The target is 6-pyruvoyl tetrahydropterin synthase: MSYVVTKRLGPFSACFRNWRAETHCKFLHGHDIEFTITLEADELNEQGWVIDFGAFKPLREKLNNTFDHKVIVADDDPHRDDITALAGLGVLDAVSMVSVGCEAFAAFAAVEMANILSDRGELGRVRVASVWCYEQHNNAAGFEP

The starting antibody Fv, with each chain numbered sequentially, is: VH: EVQLVESGGGLVQPGGSLRLSCAASGFIYHNSYYSWVRQAPGKGLEWVATIEDNGGKTYYLDSVKGRFTISRDSSKNTLYLQMNSLRAEDTAVYYCAPTNFLFSFYWGQGTLVTVSS VL: DIQMTQSPSSLSASVGDRVTITCKASQNIYIALAWYQQKPGKAPKTLIYLAASLRTGVPSRFSGSGSGTDFTLTISSLQPEDFATYFCLQLGYHLWTFGQGTKVEIK

Predicted starting complex, target first:
């Protein structure tokens, strides 16, 4: 049995598309994305916690700087250069990623949280149990390592 | 298209210094990690240093800590590695590799550093 | 620090053989693992990212699997152009770590 904590981070206002989609998702459009991060530990720290909730602050900052008010562009998007040209005109702020979608975003957040745990010397006792990325009120994708 | 050009390598004596540069074009440089990776002749790949785009936080391989300094000039889209107190074991081809968390897709051709008397 | 243990260090195989290369991480790295191919005198090329996602343009005979600590690169039917050294890289921590490499030789 393990102890768990959960933190919700967001929403972040992000614009992206699935360029392979056959549906309207192939168009760039806005999303309010939100992350739910679950950490777990078999043993609590000296204060009786899995971890201090302040440990999520660097993750919130990283997610905000990555997603909020950004256009997220897949590296293999056939219109990547067109979107980059608009960024060069100063009409959007673009971030390039290998893969774009809530599944990839959840994995990104999980790995960044593991980096934060490692920086704190706590990775091992504390682990990332799951991350869920919600792109709309009722739509989510999860990563469970 | 993304292009990376490393430069600044050469022959240097032990204890000497070199500054490597990596000029990049075609990248979107938001929330990325920028790394130097090296490969000694006949050996595997070895990570050397990383700088975060946001905040400038830096990380180093233990054997180069205190001798090497990674830096970035975002206005010139250029990554640097200042190498001081060079040793024979630092002899390698040095690559720059911009890395988003999910994947680093792009490697340059590298620049050779040879440290020898 | 995360240690990546890659095996085997070398192998010989015939065209058409199934080749399996493994990497083991000393800690959970989720799916933050990439596989690279490097030919003599060339820079590495990315084959697989996120443990199992094939980069565009890489032949479908390459596949990756695993999560957590145990990862596998598979070449389902080895071709002559697959003679190369293969590396894994953990990307999950900012102190990135390469496996030692696996040299694949074609008989």
């Amino acid at each position: 049995m393990s102890y768990v904590v959960t933190k919700r981070l967001g929403p972040f206002s992000a614009c992206f598309r699935n360029w392979r989609a056959e549906t309207h998702c192939k168009f760039l459009h806005g999303h309010d994305i939100e992350f739910t991060i679950t950490l777990e530990a078999d043993e609590l720290n000296e204060q009786g916690w899995v971890i201090d909730f302040g440990a999520f602050k660097p993750l919130r900052e990283k997610l905000n700087n990555t997603f909020d008010h950004k256009v997220i562009v897949a590296d293999d998007d056939p219109h990547r250069d067109d979107i980059t040209a608009l960024a060069g005109l100063g009409v959007l702020d673009a971030v390039s990623m290998v893969s774009v979608g809530c599944e990839a975003f959840a994995a990104f957040a999980a790995v960044e949280m593991a980096n934060i745990l490692s920086d704190r010397g706590e990775l091992g006792r504390v682990r990332v149990a799951s991350v869920w990325c919600y792109e709309q009120h009722n739509n989510a994708a999860g990563f469970e390592p | 298209e993304v292009q990376l050009v490393e430069s600044g390598g050469g022959l240097v004596q032990p204890g000497g210094s070199l500054r490597l540069s990596c000029a990049a074009s075609g990248f979107i440089y938001h929330n990325s990690y920028y790394s130097w990776v090296r490969q000694a002749p006949g050996k595997g790949l070895e990570w050397v240093a990383t700088i975060e785009d946001n905040g400038g936080k830096t990380y180093y391989l233990d054997s180069v800590k205190g001798r090497f300094t990674i830096s970035r000039d975002s206005s010139k889209n250029t990554l640097y590695l200042q190498m001081n107190s060079l040793r024979a074991e630092d002899t390698a081809v040095y690559y720059c590799a911009p890395t988003n968390f999910l994947f680093s897709f792009y490697w340059g051709q590298g620049t050779l550093v040879t440290v020898s008397s | 620090d995360i240690q990546m243990t890659q095996s085997p260090s070398s192998l010989s195989a015939s065209v058409g053989d199934r080749v399996t290369i493994t990497c083991k991480a000393s800690q959970n790295i989720y799916i933050a693992l990439a596989w690279y191919q490097q030919k003599p005198g060339k820079a590495p090329k990315t084959l697989i990212y996120l443990a199992a996602s094939l980069r565009t343009g890489v032949p479908s005979r390459f596949s990756g699997s695993g999560s957590g600590t145990d990862f596998t690169l598979t070449i389902s039917s080895l071709q002559p152009e697959d003679f190369a050294t293969y590396f894994c890289l953990q990307l999950g921590y900012h102190l990135w770590t390469f496996g030692q490499g696996t040299k694949v030789e074609i008989k």

Every structure and effect described here comes from a computed prediction of the interface, not from measurement.

The first mutant, heavy-chain Y33H/light-chain Y30W, leaves predicted binding about the same. The histidine gives up the tyrosine's hydrogen bond to target Glu112. The tryptophan loses a hydrogen bond to the target's Val128 backbone but spreads onto Ala110, Val111 and Phe143. Extra packing may offset the lost bonds, and neither edit is kept.

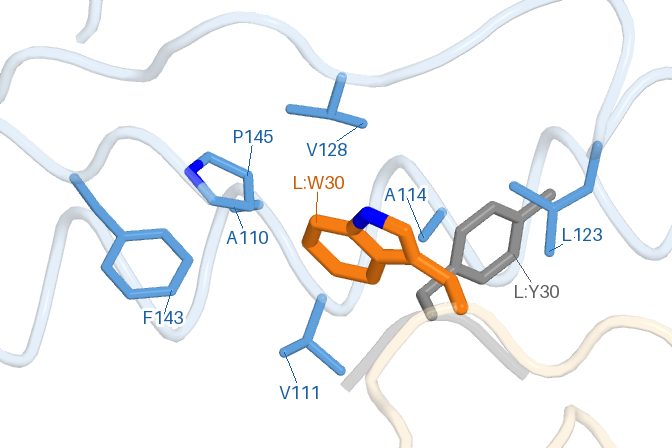
Light-chain Y30W near target Val111, Val128 and Phe143, with the old binder overlaid on the new pose (old side chain gray, new orange, target residues blue). In every panel, a dashed line is a polar contact in that particular model; the text counts only contacts that most of the models share.

With heavy-chain I28R/L102F, predicted binding is weaker than for the starting design. The isoleucine lies along the target's Ala94–Ser96 strand, which arginine hardly reaches. The leucine rests against target Val98 and Phe108, whereas phenylalanine finds no stable partner. Either loss of aliphatic packing could be responsible, and both edits are dropped.

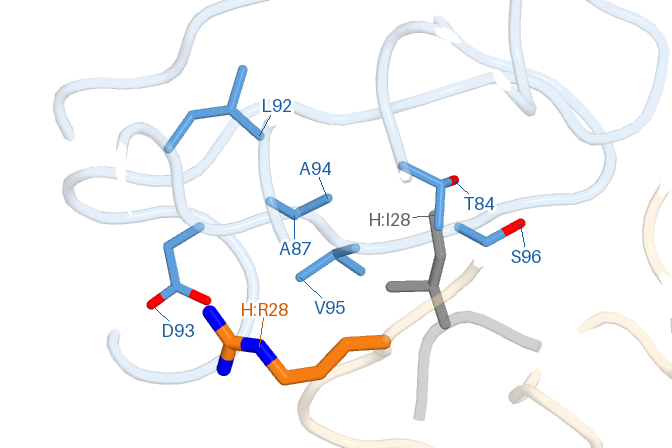
Heavy-chain I28R beside target Thr84, Ala94, Val95 and Ser96.

Light-chain Q27E/Y93W comes out level in the prediction. Position 27 has no lasting target contact with either side chain. Tryptophan keeps the tyrosine's contacts with target Ser118 and Leu123 and adds a hydrogen bond to Ser118. A larger ring seems tolerated here, but the starting design stays.

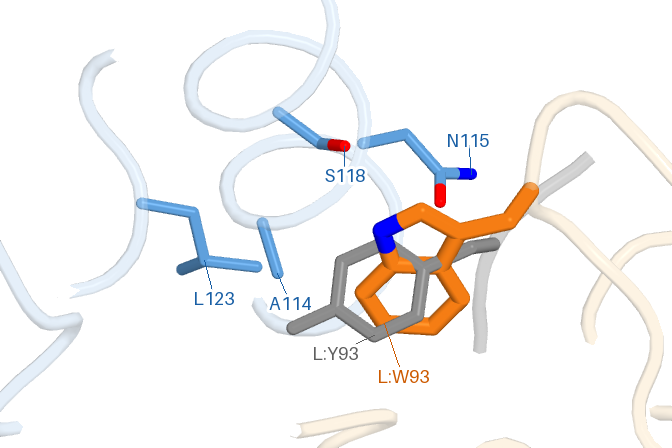
Light-chain Y93W with target Ser118 and Leu123.

Heavy-chain K57S/light-chain I31P is computed to be neutral. The lysine only grazes target Asp119 in this pose, so there is probably little to lose, and proline sits against target Phe143 as isoleucine does. Neither edit is carried forward.

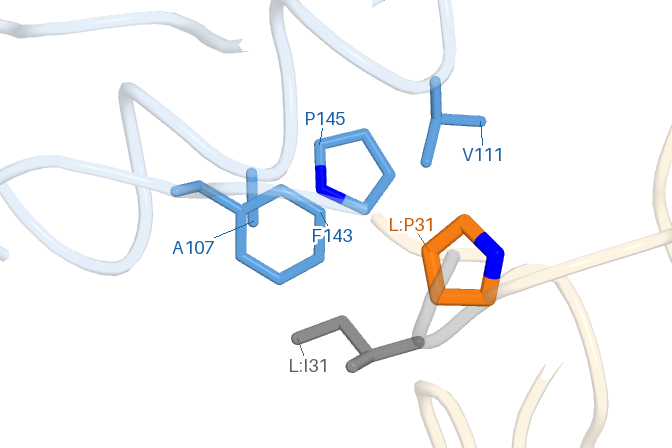
Light-chain I31P near target Val111, Phe143 and Pro145.

Predicted binding hardly changes with heavy-chain N54D/light-chain H94S. Aspartate gains a hydrogen bond to target Asn65, while the short serine loses the histidine's bond to target Asp119. The two effects may cancel, or both may be small. The starting design remains the best design so far.

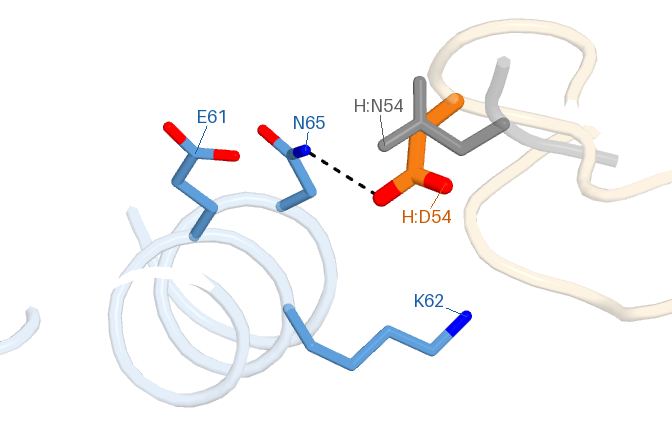
Heavy-chain N54D facing target Glu61, Lys62 and Asn65.

Heavy-chain N54H/F101P comes out ahead in the prediction. Histidine turns a marginal contact with target Asn65 into packing and a hydrogen bond, and proline retains the contact with target Phe108. The pose also shifts: heavy-chain Tyr29 meets target Ala94 and Ser96, and heavy-chain His30 pairs backbone to backbone with that alanine, while heavy-chain Ile28 loses part of its hold on the strand. The gain could come from either edit or from this reseating, and the mutant becomes the best design so far.

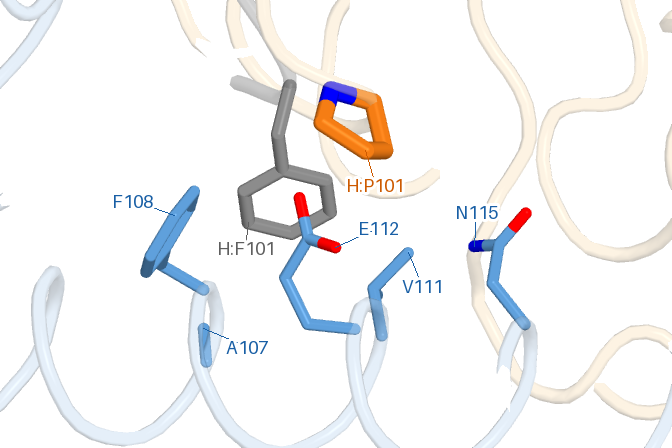
Heavy-chain F101P beside target Phe108, Val111 and Glu112.

On that background, light-chain A32F/H94R makes predicted binding stronger. Alanine scarcely reaches target Val111, but phenylalanine covers it along with Ala114 and Pro145, a nonpolar patch suited to a ring. Arginine trades the histidine's hydrogen bond, now made to target Asn115, for a salt bridge with target Asp119. Elsewhere, heavy-chain Tyr29 gains hydrogen bonds to target Thr84 and the Arg80 backbone, while light-chain Tyr30 leaves target Val128 and Pro145. Both edits plausibly help, and both are kept.

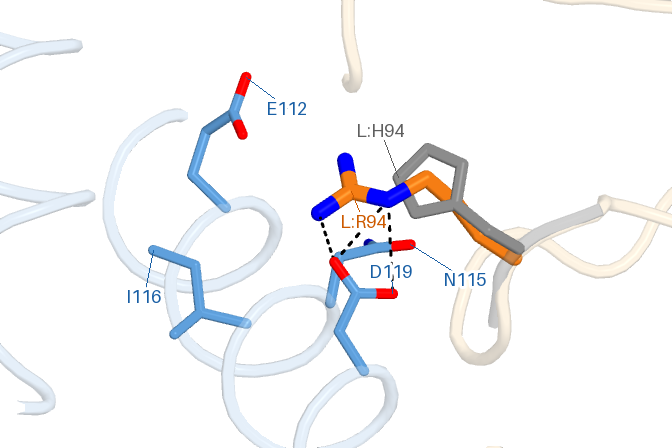
Light-chain H94R with target Glu112, Asn115 and Asp119.

Heavy-chain H54N/light-chain R94Y is computed to be strongly unfavorable against the best design so far. Asparagine gives up most of the contact with target Asn65. Tyrosine still touches target Asp119 but has no positive charge to pair with it. Heavy-chain Tyr29 also loses its contacts with target Val73 and Arg80, and the mutant is discarded.

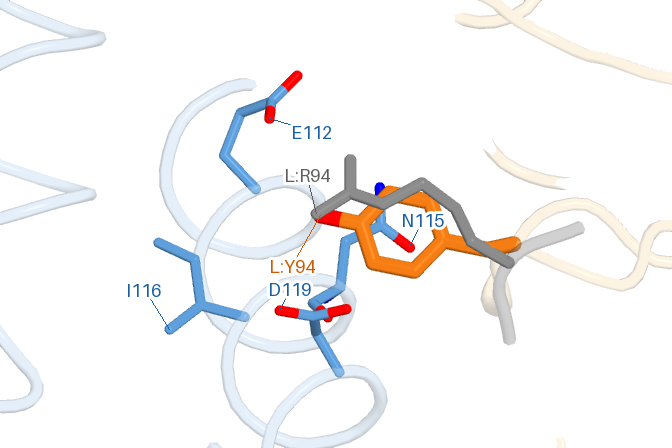
Light-chain R94Y near target Asn115 and Asp119.

Heavy-chain H54N/light-chain R94S falls far behind in the prediction and is set aside. Serine hydrogen-bonds to target Asp119, which suggests that a neutral bond is a poor substitute for the salt bridge. However, this mutant and the previous one share H54N and its looser contact with target Asn65, so neither isolates the arginine's contribution.

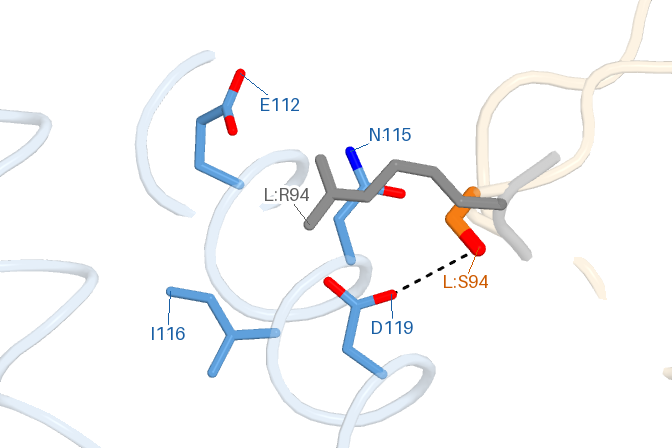
Light-chain R94S near target Asn115 and Asp119.

Predicted binding is weaker with heavy-chain Y59S/light-chain Y93N. Serine removes only a glancing contact with target Asp119, whereas asparagine loses the ring's packing against target Ser118 and Leu123. The latter looks like the larger cost, although heavy-chain Tyr29 loses hydrogen bonds too. Neither edit is retained.

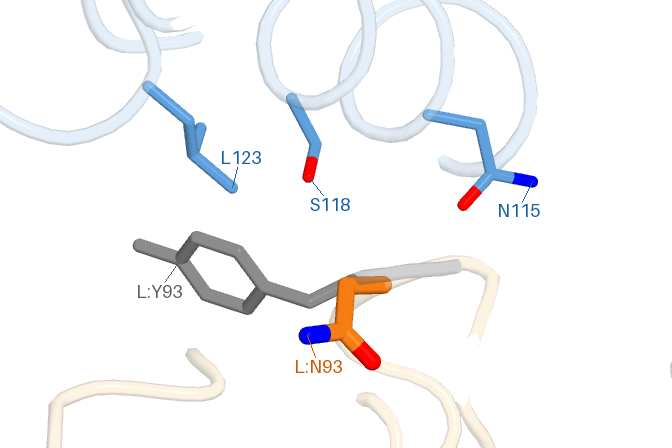
Light-chain Y93N with target Asn115, Ser118 and Leu123.

For heavy-chain Y59K/light-chain F32R, predicted binding is much weaker. Despite its charge, the lysine does not engage target Asp119. Arginine keeps contact with target Val111 and hydrogen-bonds to Asn115, but leaves Ala114 and Pro145, and the pose shifts. A charge on this nonpolar patch is a likely problem, and the best design so far is unchanged.

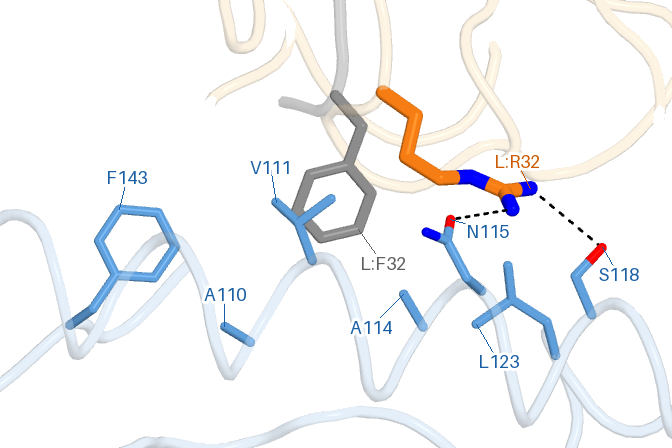
Light-chain F32R among target Val111, Ala114 and Asn115.

Heavy-chain H30R/light-chain I31L is computed to be favorable. Arginine preserves the backbone bond to target Ala94, replaces a hydrogen bond to Asp93 with a salt bridge, and lays its long side chain against Lys70 and Val95. Leucine touches target Phe143 and Pro145 just as isoleucine does. The contacts point toward the arginine, though it is not tested alone and light-chain Phe32 and Arg94 also gain contacts. Both edits join the best design so far.

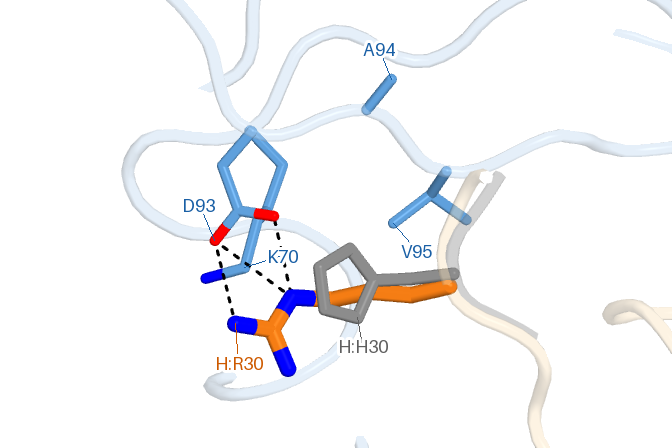
Heavy-chain H30R with target Lys70, Asp93, Ala94 and Val95.

Heavy-chain K57E/N100Y comes out far behind in the prediction and is dropped. The lysine now forms a salt bridge with target Asp119, which glutamate removes while bringing a like charge. That could explain the contrast with the neutral K57S mutant, where there is no bridge to break. Tyrosine gains contacts with target Ser96 and Met97, but its bulk may carry a cost of its own.

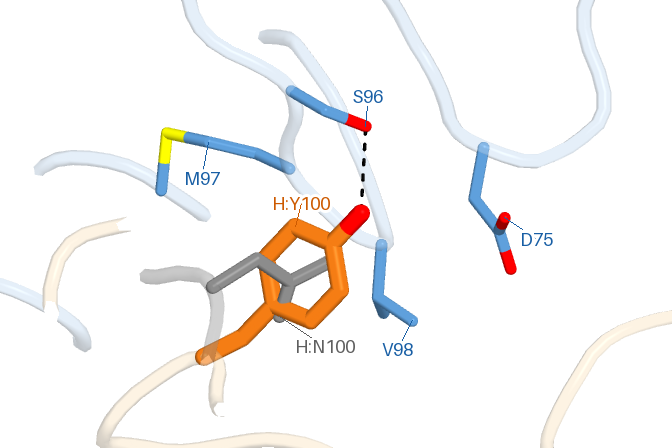
Heavy-chain N100Y beside target Asp75, Ser96, Met97 and Val98.

Light-chain Y49L/G92D makes predicted binding much weaker and is not kept. Before the edits, the framework tyrosine rests on target Val98, and the glycine lies close to target Ala114, Asn115, Ser118 and Leu123. The mutant cannot be placed reliably, so there are no new contacts to explain the result. Crowding by aspartate and loss of the ring are both possibilities.

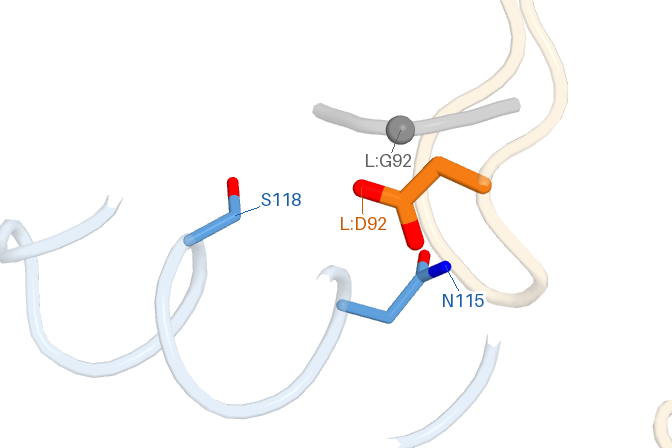
Light-chain G92D near target Asn115 and Ser118, with the mutant overlaid on the earlier design's pose.

Heavy-chain Y29F/R30S is computed to be unfavorable. Without the hydroxyl, the ring at 29 keeps target Arg80, Ala94 and Ser96 but loses Thr84 and Val95. Serine retains the backbone bond to target Ala94 but none of the arginine's packing or its bridge to Asp93. The side chains apparently add something beyond backbone pairing, and the edits are rejected.

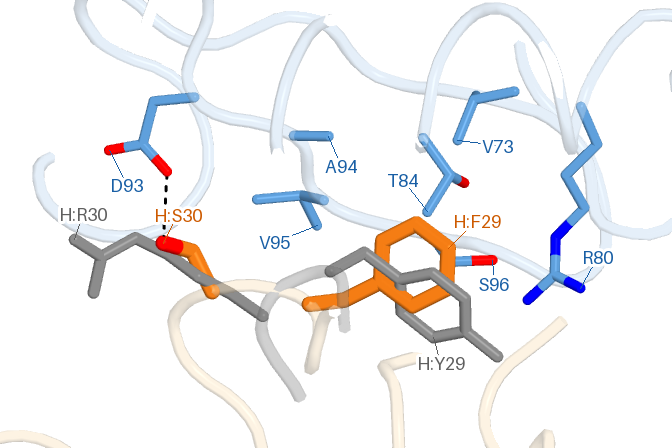
Heavy-chain Y29F/R30S with target Arg80, Thr84 and Asp93 through Ser96.

With light-chain Y93F/R94L, predicted binding is much weaker. Phenylalanine touches more of the target than tyrosine does, adding Ala114, Asn115 and Ser118 to Leu123. Leucine, however, merely brushes target Asn115, losing the arginine's hydrogen bonds and its salt bridge to Asp119. Heavy-chain Tyr59 loses its bond to that aspartate as well. The broken polar network is the likelier cause, and neither edit is kept.

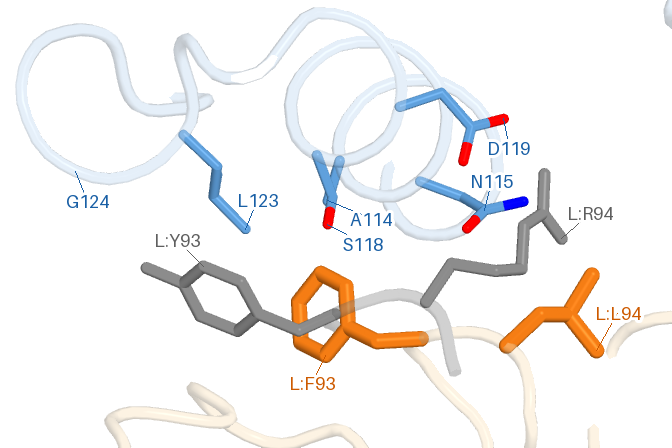
Light-chain Y93F/R94L with target Asn115, Ser118, Asp119 and Leu123.

The best design overall carries heavy-chain H30R/N54H/F101P and light-chain I31L/A32F/H94R. Its interface is modelled with confidence, and its predicted binding is much stronger than the starting design's.

Its sequence is: VH: EVQLVESGGGLVQPGGSLRLSCAASGFIYRNSYYSWVRQAPGKGLEWVATIEDHGGKTYYLDSVKGRFTISRDSSKNTLYLQMNSLRAEDTAVYYCAPTNPLFSFYWGQGTLVTVSS VL: DIQMTQSPSSLSASVGDRVTITCKASQNIYLFLAWYQQKPGKAPKTLIYLAASLRTGVPSRFSGSGSGTDFTLTISSLQPEDFATYFCLQLGYRLWTFGQGTKVEIK

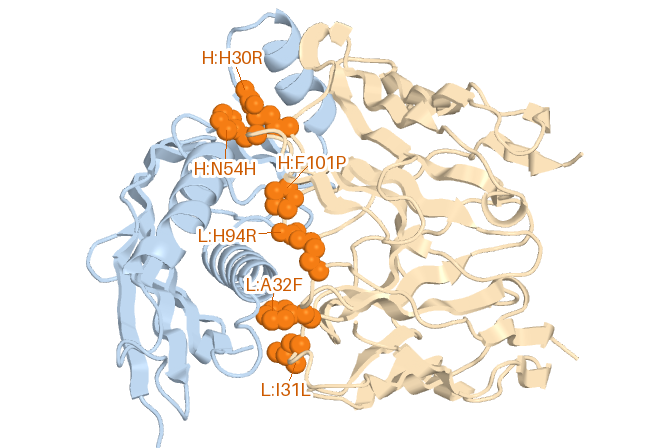
The whole final complex, with the target pale blue, the binder pale orange and side chains that differ from the start as orange spheres.

Since the edits come in pairs, the preferences of single positions are inferences. The predictions favor positive side chains that reach the target's aspartates: light-chain Arg94 and heavy-chain Lys57 at target Asp119, and heavy-chain Arg30 at target Asp93. They also favor ring packing, with light-chain Phe32 on target Val111, Ala114 and Pro145, an aromatic residue at light-chain 93 against target Leu123, and heavy-chain Tyr29 along the target's Ala94–Ser96 strand. Compact nonpolar heavy-chain Pro101 and Leu102 suit target Phe108, alongside heavy-chain His54 at target Asn65.

The predictions argue against replacing the bridging residues with neutral or acidic ones, putting a charge at light-chain 32, or shrinking light-chain 93 to a small polar residue. They also favor leaving light-chain Tyr49 and Gly92 in place. Added contacts alone are a poor guide, since several mutants gain them and still fall behind in the prediction when an established salt bridge or nonpolar contact is lost.